Mutating a minibinder against a DUF924 protein

The target is a DUF924 domain-containing protein from Pseudomonadota.

Target sequence: MAAYEDARADKMEQWKQQPESALALAILFDQFPRNMFRGSPRSFESDGLARDVAAQALDHDFDRQLSPEQRQFFYLPFMHSENLNDQKRCVDLYEKLGDEFASDFARQHHDIIERFGRFPHRNQVLGRDTTLEEAEFLKDHAGF

Starting binder: RDRRRRLRRFLRWERLAAAFFLRAIEKLARSSGGGDDSRIRSLFALYEEWRRELDDLERRLEKQ

The predicted pose of the binder on its target:
């Protein structure tokens, strides 16, 4: 736990300078909280940091130095964003990767943000009021 | 049932994420030559905590 809080406090900035260590930071910010803080708003607290690491890594073409399986973890932070431009970037990245299942998964996330501006399945955890349209959607789309 | 399927997908993905995280910290531990051992040890401890939580989640899914 201490290392996670150190990373959030910018104490691991050197890790952004190499492909595998940047990948580790992106994973630490995007994936670790989703497991450790399941059912809490803390699941999403480092999503912005994950996107920052991923964006910097892409600016230096670090993903091209990694396996296709590893690359997906640089792209996931954008898939988890409630920003439509990040979602469009995410679809683009996954389509170039050439994995149809992953590309379809990315498009599903994009379409939700395009429609609602946010992920309705997060509303309860985040204390956000669910609209009637979102409630209808959630009957068939409980989450990912 | 759909919840169980989603949790199994999540578990598979999380184990892959943790594996790539472990590989990265192992590589850094070899290249650092012991210069920042306390940070590296803290990262290994974090990985072990993460792995234990994934093991617990898997046990819950199999119990269902």
């Amino acid at each position: 736990m201490a290392a996670y809080e150190d990373a959030r406090a910018d104490k691991m900035e050197q890790w952004k300078q190499q492909p595998e260590s940047a990948l580790a930071l992106a994973i630490l910010f995007d994936q670790f909280p989703r497991n450790m803080f399941r059912g809490s708003p803390r699941s999403f607290e480092s999503d912005g940091l994950a996107r920052d690491v991923a964006a910097q890594a892409l600016d230096h073409d670090f993903d091209r130095q990694l396996s296709p399986e590893q690359r997906q973890f640089f792209y996931l932070p954008f898939m988890h964003s409630e920003n439509l431009n990040d979602q469009k970037r995410c679809v683009d990245l996954y389509e170039k990767l050439g994995d149809e299942f992953a590309s379809d998964f990315a498009r599903q996330h994009h379409d939700i943000i395009e429609r609602f501006g946010r992920f309705p399945h997060r509303n309860q955890v985040l204390g956000r009021d669910t609209t009637l349209e979102e409630a209808e959607f959630l009957k068939d789309h409980a989450g990912f | 049932r759909d919840r169980r399927r989603r949790l199994r997908r999540f578990l598979r993905w999380e184990r892959l994420a943790a594996a790539f995280f472990l590989r990265a910290i192992e590589k850094l531990a070899r290249s650092s030559g012991g210069g920042d051992d306390s940070r590296i040890r803290s990262l290994f401890a974090l990985y072990e905590e993460w792995r234990r939580e994934l093991d617990d989640l898997e046990r819950r899914l199999e119990k269902q």

All structures here are model-generated, and all effects on binding are predicted from those structures rather than measured.

What do R9M and L54H do to the starting binder, our first incumbent? R9 in helix 1 grazes target F101, F105 and F144, while L54 in helix 2 rests against target N35. The predicted effect is negative. M9 settles against target F101, A102 and F105, but H54 hardly reaches N35, and binder L16 and L46 lose contacts. Those losses may outweigh the new packing.

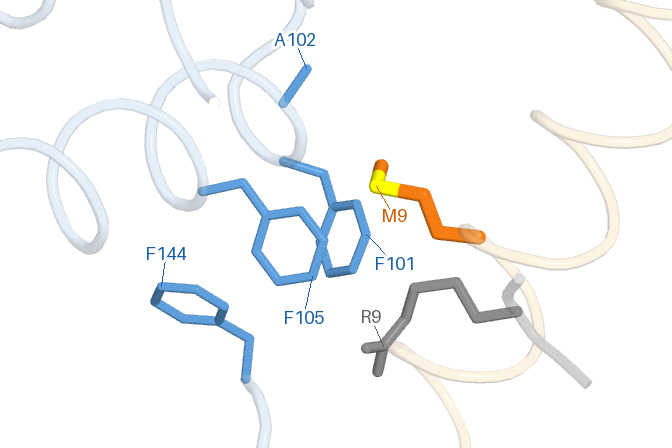
R9M is shown with the old side chain in gray, the new one in orange, and target F101, A102, F105 and F144 in blue. In every panel, a dashed line is a polar contact in that particular model; some don't hold up in repeat predictions, and the text doesn't count them.

How do F10Y and I25V fare in helix 1? F10 lies against target R34 and N35, and I25 against target W15. The mutant scores below the incumbent. Both replacements only skim those partners, suggesting that the added hydroxyl, the shorter side chain or both loosen the fit.

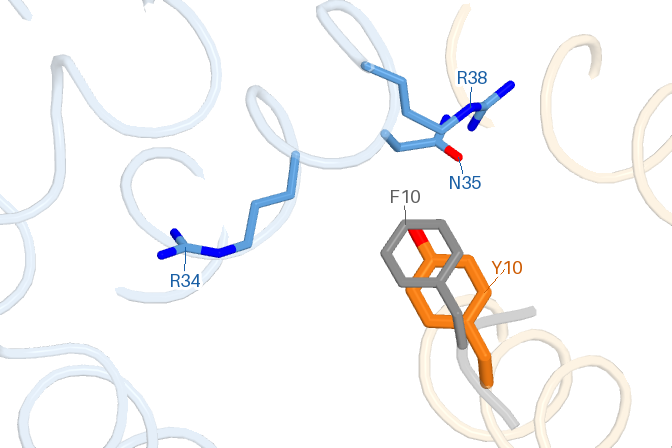
F10Y is shown beside target R34, N35 and R38.

What happens with R6A? This helix 1 arginine lies along the target's terminal A142, G143 and F144. The mutation is predicted to be damaging. Alanine makes no lasting contact, probably because it is too short to reach that tail.

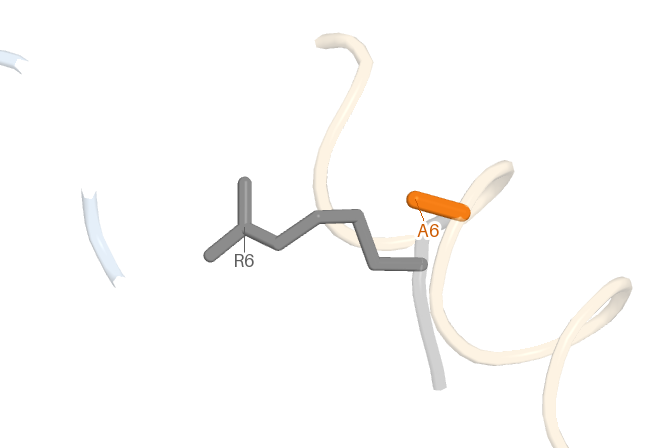
R6A is shown with the old binder overlaid on the new pose and no target residue close enough to draw.

What about L7M with E14Y, both in helix 1? L7 brushes target R38, and E14 meets target Q31 and N35. The pair is predicted to be neutral and is not kept. M7 leans on R38, while Y14 keeps N35 and trades Q31 for target R34, so gains and losses may cancel.

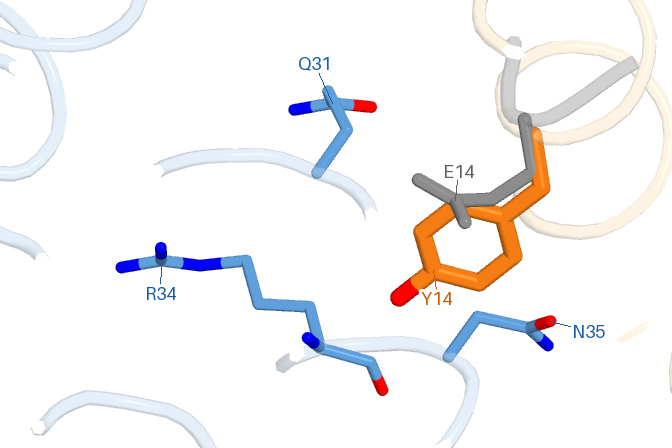
E14Y is shown with target Q31, R34 and N35.

How does E53L affect helix 2, where E53 sits against target M36? The predicted effect is strongly negative. Leucine still touches M36, but binder R6, I25 and L46 lose contacts elsewhere. The position may prefer a polar side chain, though the local contacts do not explain so large a drop.

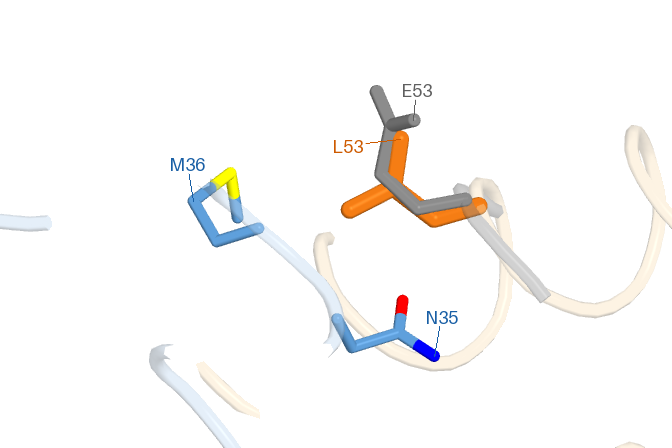
E53L is shown next to target N35 and M36.

What follows from L16E and S42K? L16 in helix 1 contacts target E69 and F73, and S42 in helix 2 grazes target A3. This mutant scores far below the incumbent. E16 keeps F73 but loses E69, and K42 only brushes target A3 and D6. Repulsion between the glutamates is plausible, although the lysine could share the blame.

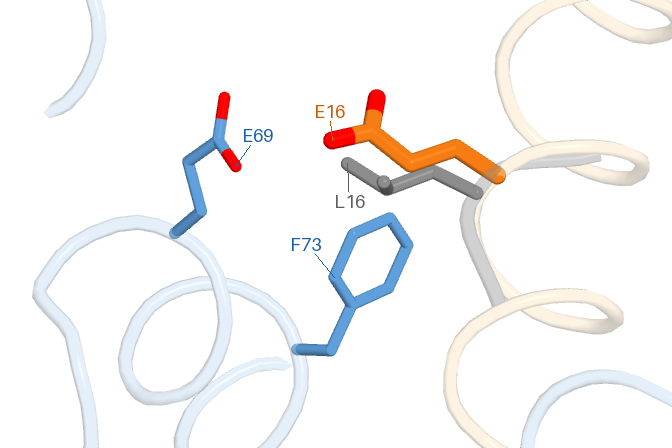
L16E is shown with target E69 and F73.

Does L46M change anything? L46 in helix 2 nestles among target A3, Y4, L28 and F32. The mutation is predicted to be highly deleterious. Methionine has the same neighbors, so the contacts explain little, though binder R6 loses target F144. Branched leucine may fit this hydrophobic site better than a flexible, unbranched chain.

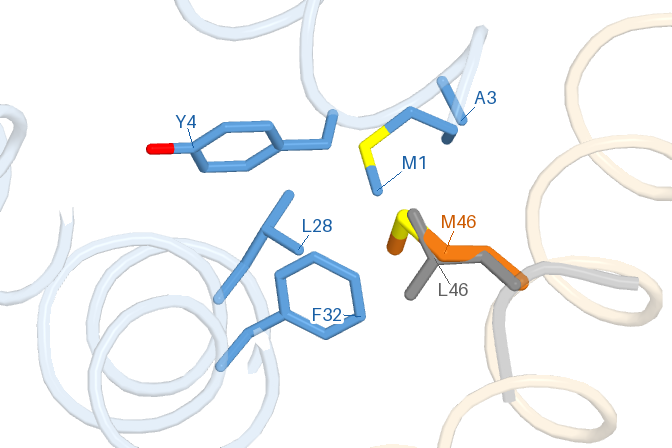
L46M is shown among target M1, A3, Y4, L28 and F32.

How do L28K and L43N compare with the incumbent? Binder L28 in helix 1 touches target W15, and L43 in helix 2 touches target A3, M12 and W15. Together they are predicted to be very damaging. K28 still meets W15, but N43 scarcely reaches its partners. Charged and polar groups probably cover this hydrophobic patch poorly.

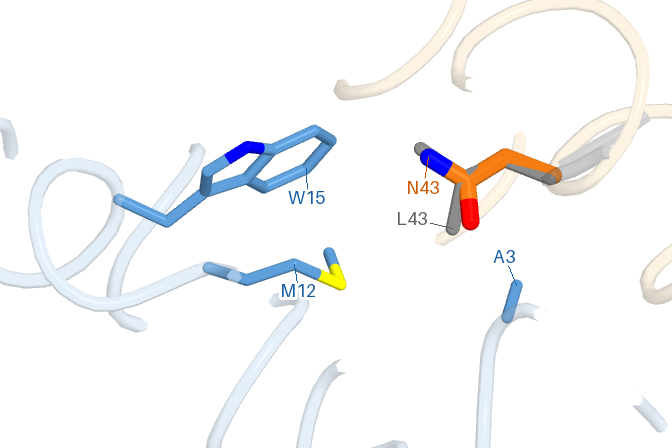
L43N is shown facing target A3, M12 and W15.

What does L28V alone do to the binder leucine beside target W15? It is predicted to be advantageous, and the mutant becomes the incumbent. Valine retains W15 and gains no new partner, so the contacts leave the improvement unexplained. A more compact hydrophobic group may simply sit better against the ring.

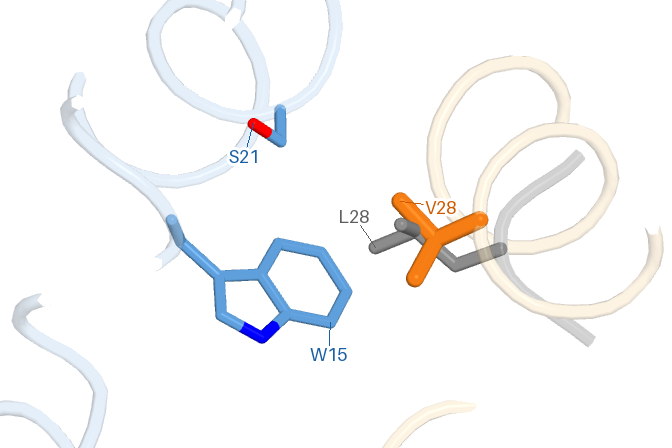
L28V is shown near target W15 and S21.

What comes of adding F20L and D36E? F20 in helix 1 lies against target E69, Q70 and F73, while D36 in helix 2 has no consistent partner. The predicted effect is positive, and both mutations are carried forward. L20 keeps the same neighbors, and E36 hydrogen-bonds to target W15, probably thanks to its longer reach. Binder V28 also gains target S21, and binder R39 forms a salt bridge with target D6. Neither mutation can be credited alone.

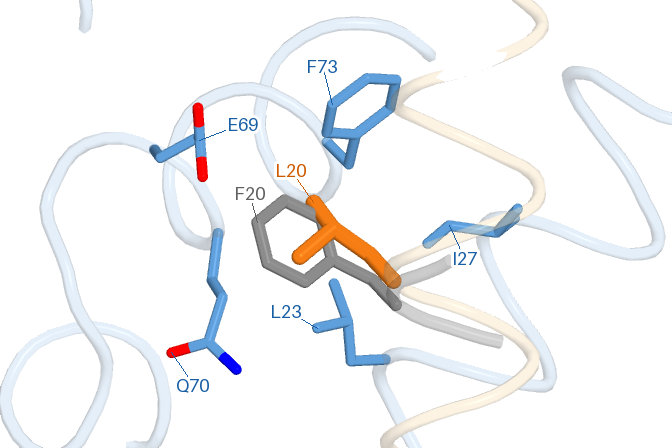
F20L is shown with target L23, I27, E69, Q70 and F73.

How does helix 1 respond to L16M and K27P? L16 touches target E69 and F73, and K27 forms a salt bridge with target E20. The mutant scores far below the incumbent. M16 loses E69, and P27 makes no stable contact. Proline is the likelier culprit, since it removes the charge pair and tends to disrupt helices.

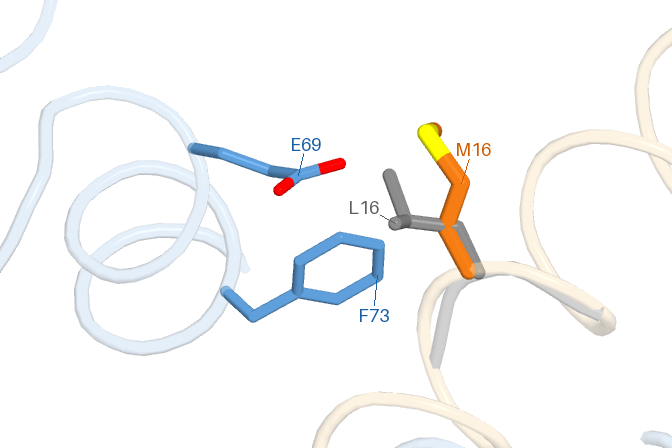
L16M is shown beside target E69 and F73.

What about R9I with A24L in the same helix? R9 now hydrogen-bonds to the backbone of target F144, and binder A24 touches target E20 and A24. The pair is predicted to be tolerated, with little change, and the incumbent stays. L24 adds target L23, but I9 has no regular partner and binder R6 loses target G143 and F144. Extra central packing may offset reduced contact with the tail.

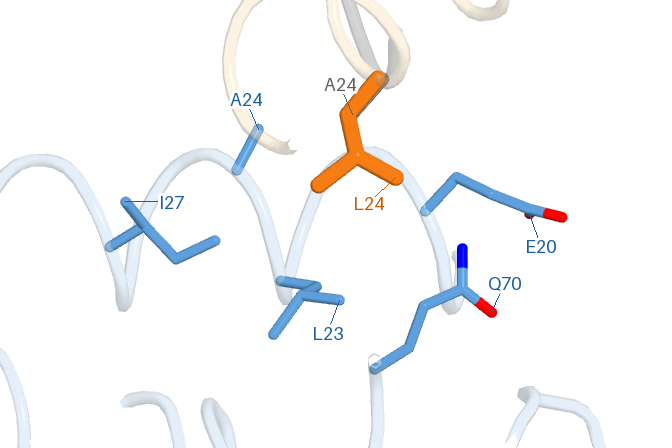
A24L is shown among target E20, L23, A24, I27 and Q70.

What does R39W do in helix 2? R39 pairs with target D6, hydrogen-bonds to the backbone of target K11, and lies along target K11, M12 and W15. The mutation is predicted to be severely deleterious. Tryptophan retains only the packing against K11 and M12, suggesting that bulk cannot replace arginine's charge and hydrogen bonding.

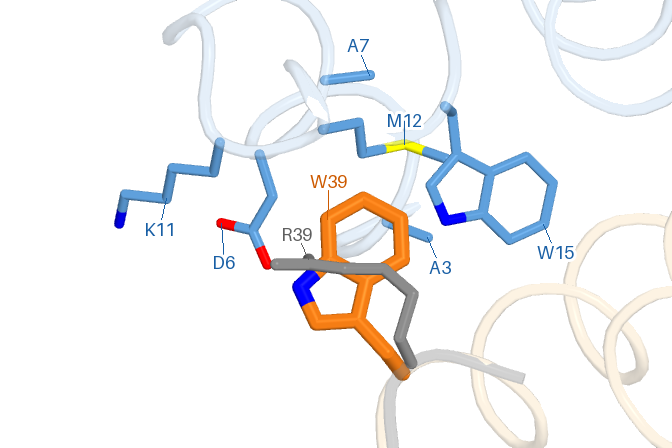
R39W is shown with target A3, D6, A7, K11, M12 and W15.

How do A24H and L57F fare? Binder A24 faces target E20 and A24, and L57 in helix 2 rests on target R38. The predicted effect is sharply negative. H24 adds target W15 and S21, and F57 keeps R38, but binder R6 and R9 lose contacts with the target's tail. Either ring might shift how the binder sits.

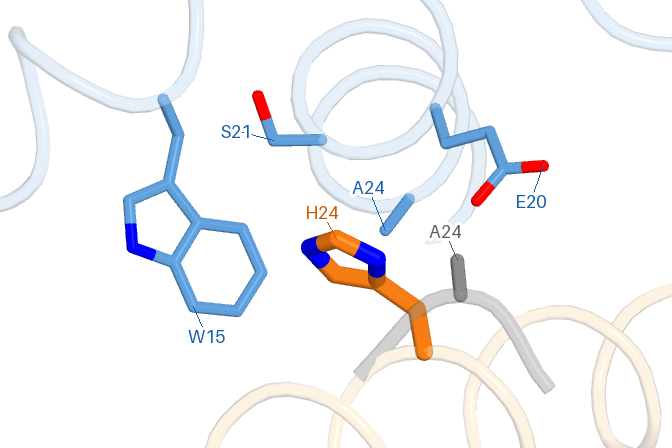
A24H is shown near target W15, E20, S21 and A24.

What happens when E14Q accompanies L54I? E14 touches target Q31 and N35, and L54 also meets N35. The combination is predicted to be beneficial and becomes the incumbent. Q14 keeps N35 and hydrogen-bonds to both the side chain and backbone of Q31, while I54 only grazes N35. Unlike charged glutamate, glutamine can donate hydrogen bonds, a plausible explanation, though neither mutation is tested alone.

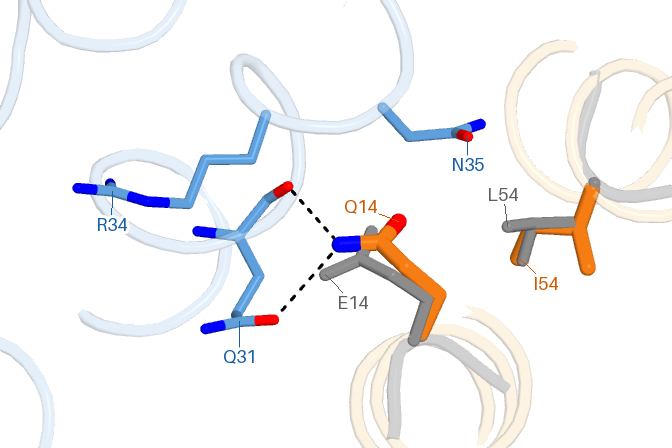
E14Q and L54I are shown around target Q31, R34 and N35.

What is the effect of S42I, where the serine lightly touches target A2 and A3? The mutant scores below the incumbent. I42 presses against A3, but binder L43 loses that partner, binder R39 loses its salt bridge to target D6, and binder R6 loses target A142. The larger side chain may displace its neighbors.

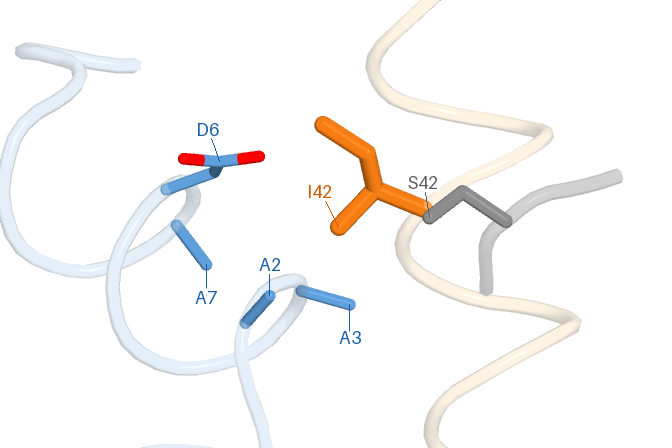
S42I is shown beside target A2, A3, D6 and A7.

How does E53N fare at the binder's contact with target M36? It is predicted to be neutral and is not kept. N53 touches target N35 as well as M36, while binder L57 loses target R38. Set beside E53L, this suggests that polarity matters more here than negative charge.

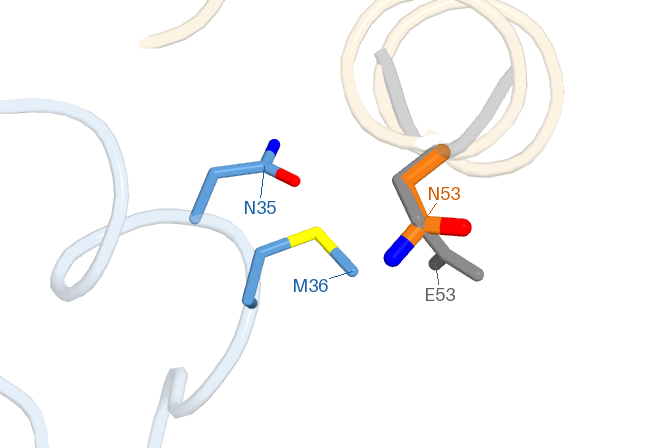
E53N is shown with target N35 and M36.

What if E53N comes with L57Q? In the incumbent, E53 meets target M36 and L57 meets target R38. The mutant scores about level with the incumbent, which stays. Both new amides hydrogen-bond to target N35, and Q57 also bonds to R38. These bonds may only repay the cost of taking polar groups out of water.

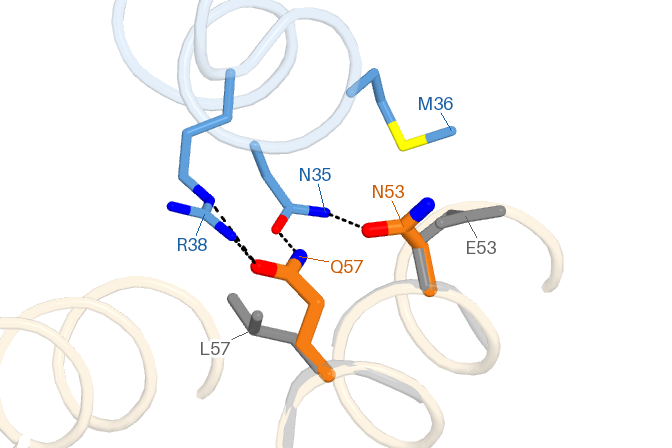
E53N and L57Q are shown near target N35, M36 and R38.

The best design carries E14Q, F20L, L28V, D36E and L54I. It scores far above the starting binder, and its interface is predicted with confidence.

Final binder: RDRRRRLRRFLRWQRLAAALFLRAIEKVARSSGGGEDSRIRSLFALYEEWRREIDDLERRLEKQ

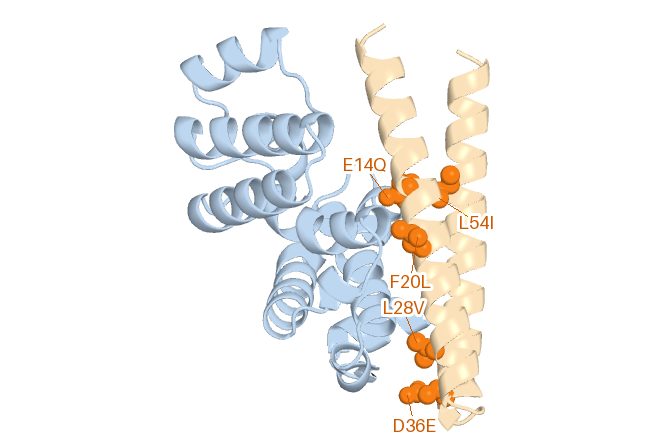
The final complex is shown with the target in pale blue, the binder in pale orange, and side chains that differ from the start as orange spheres.

The predictions favor a hydrophobic face spanning both binder helices. Binder W13, L16, A17 and L20 gather around target F73, while binder F21, L46 and W50 cover the region around target L28 and F32, with leucine preferred over methionine at 46. Target W15 appears best served by aliphatic side chains, supplied by binder I25, V28, I40 and L43.

Around that face, the predictions favor long or polar side chains with specific partners: binder R6 along the target's tail, K27 opposite target E20, and R39 reaching target D6 and the K11 backbone. Binder Q14, bonded to target Q31, is favored together with I54, as is E36 together with L20. Binder position 53 accepts glutamate or asparagine, and position 42 does best as a small serine.

The predictions argue against shortening binder R6, replacing R39 with tryptophan, or putting leucine at 53. Paired mutations also cast doubt on an acid at binder position 16, proline at 27, polar groups at 28 and 43, and rings at 24 and 57. Added contacts alone do not ensure better predicted binding, especially when existing ones are lost in exchange.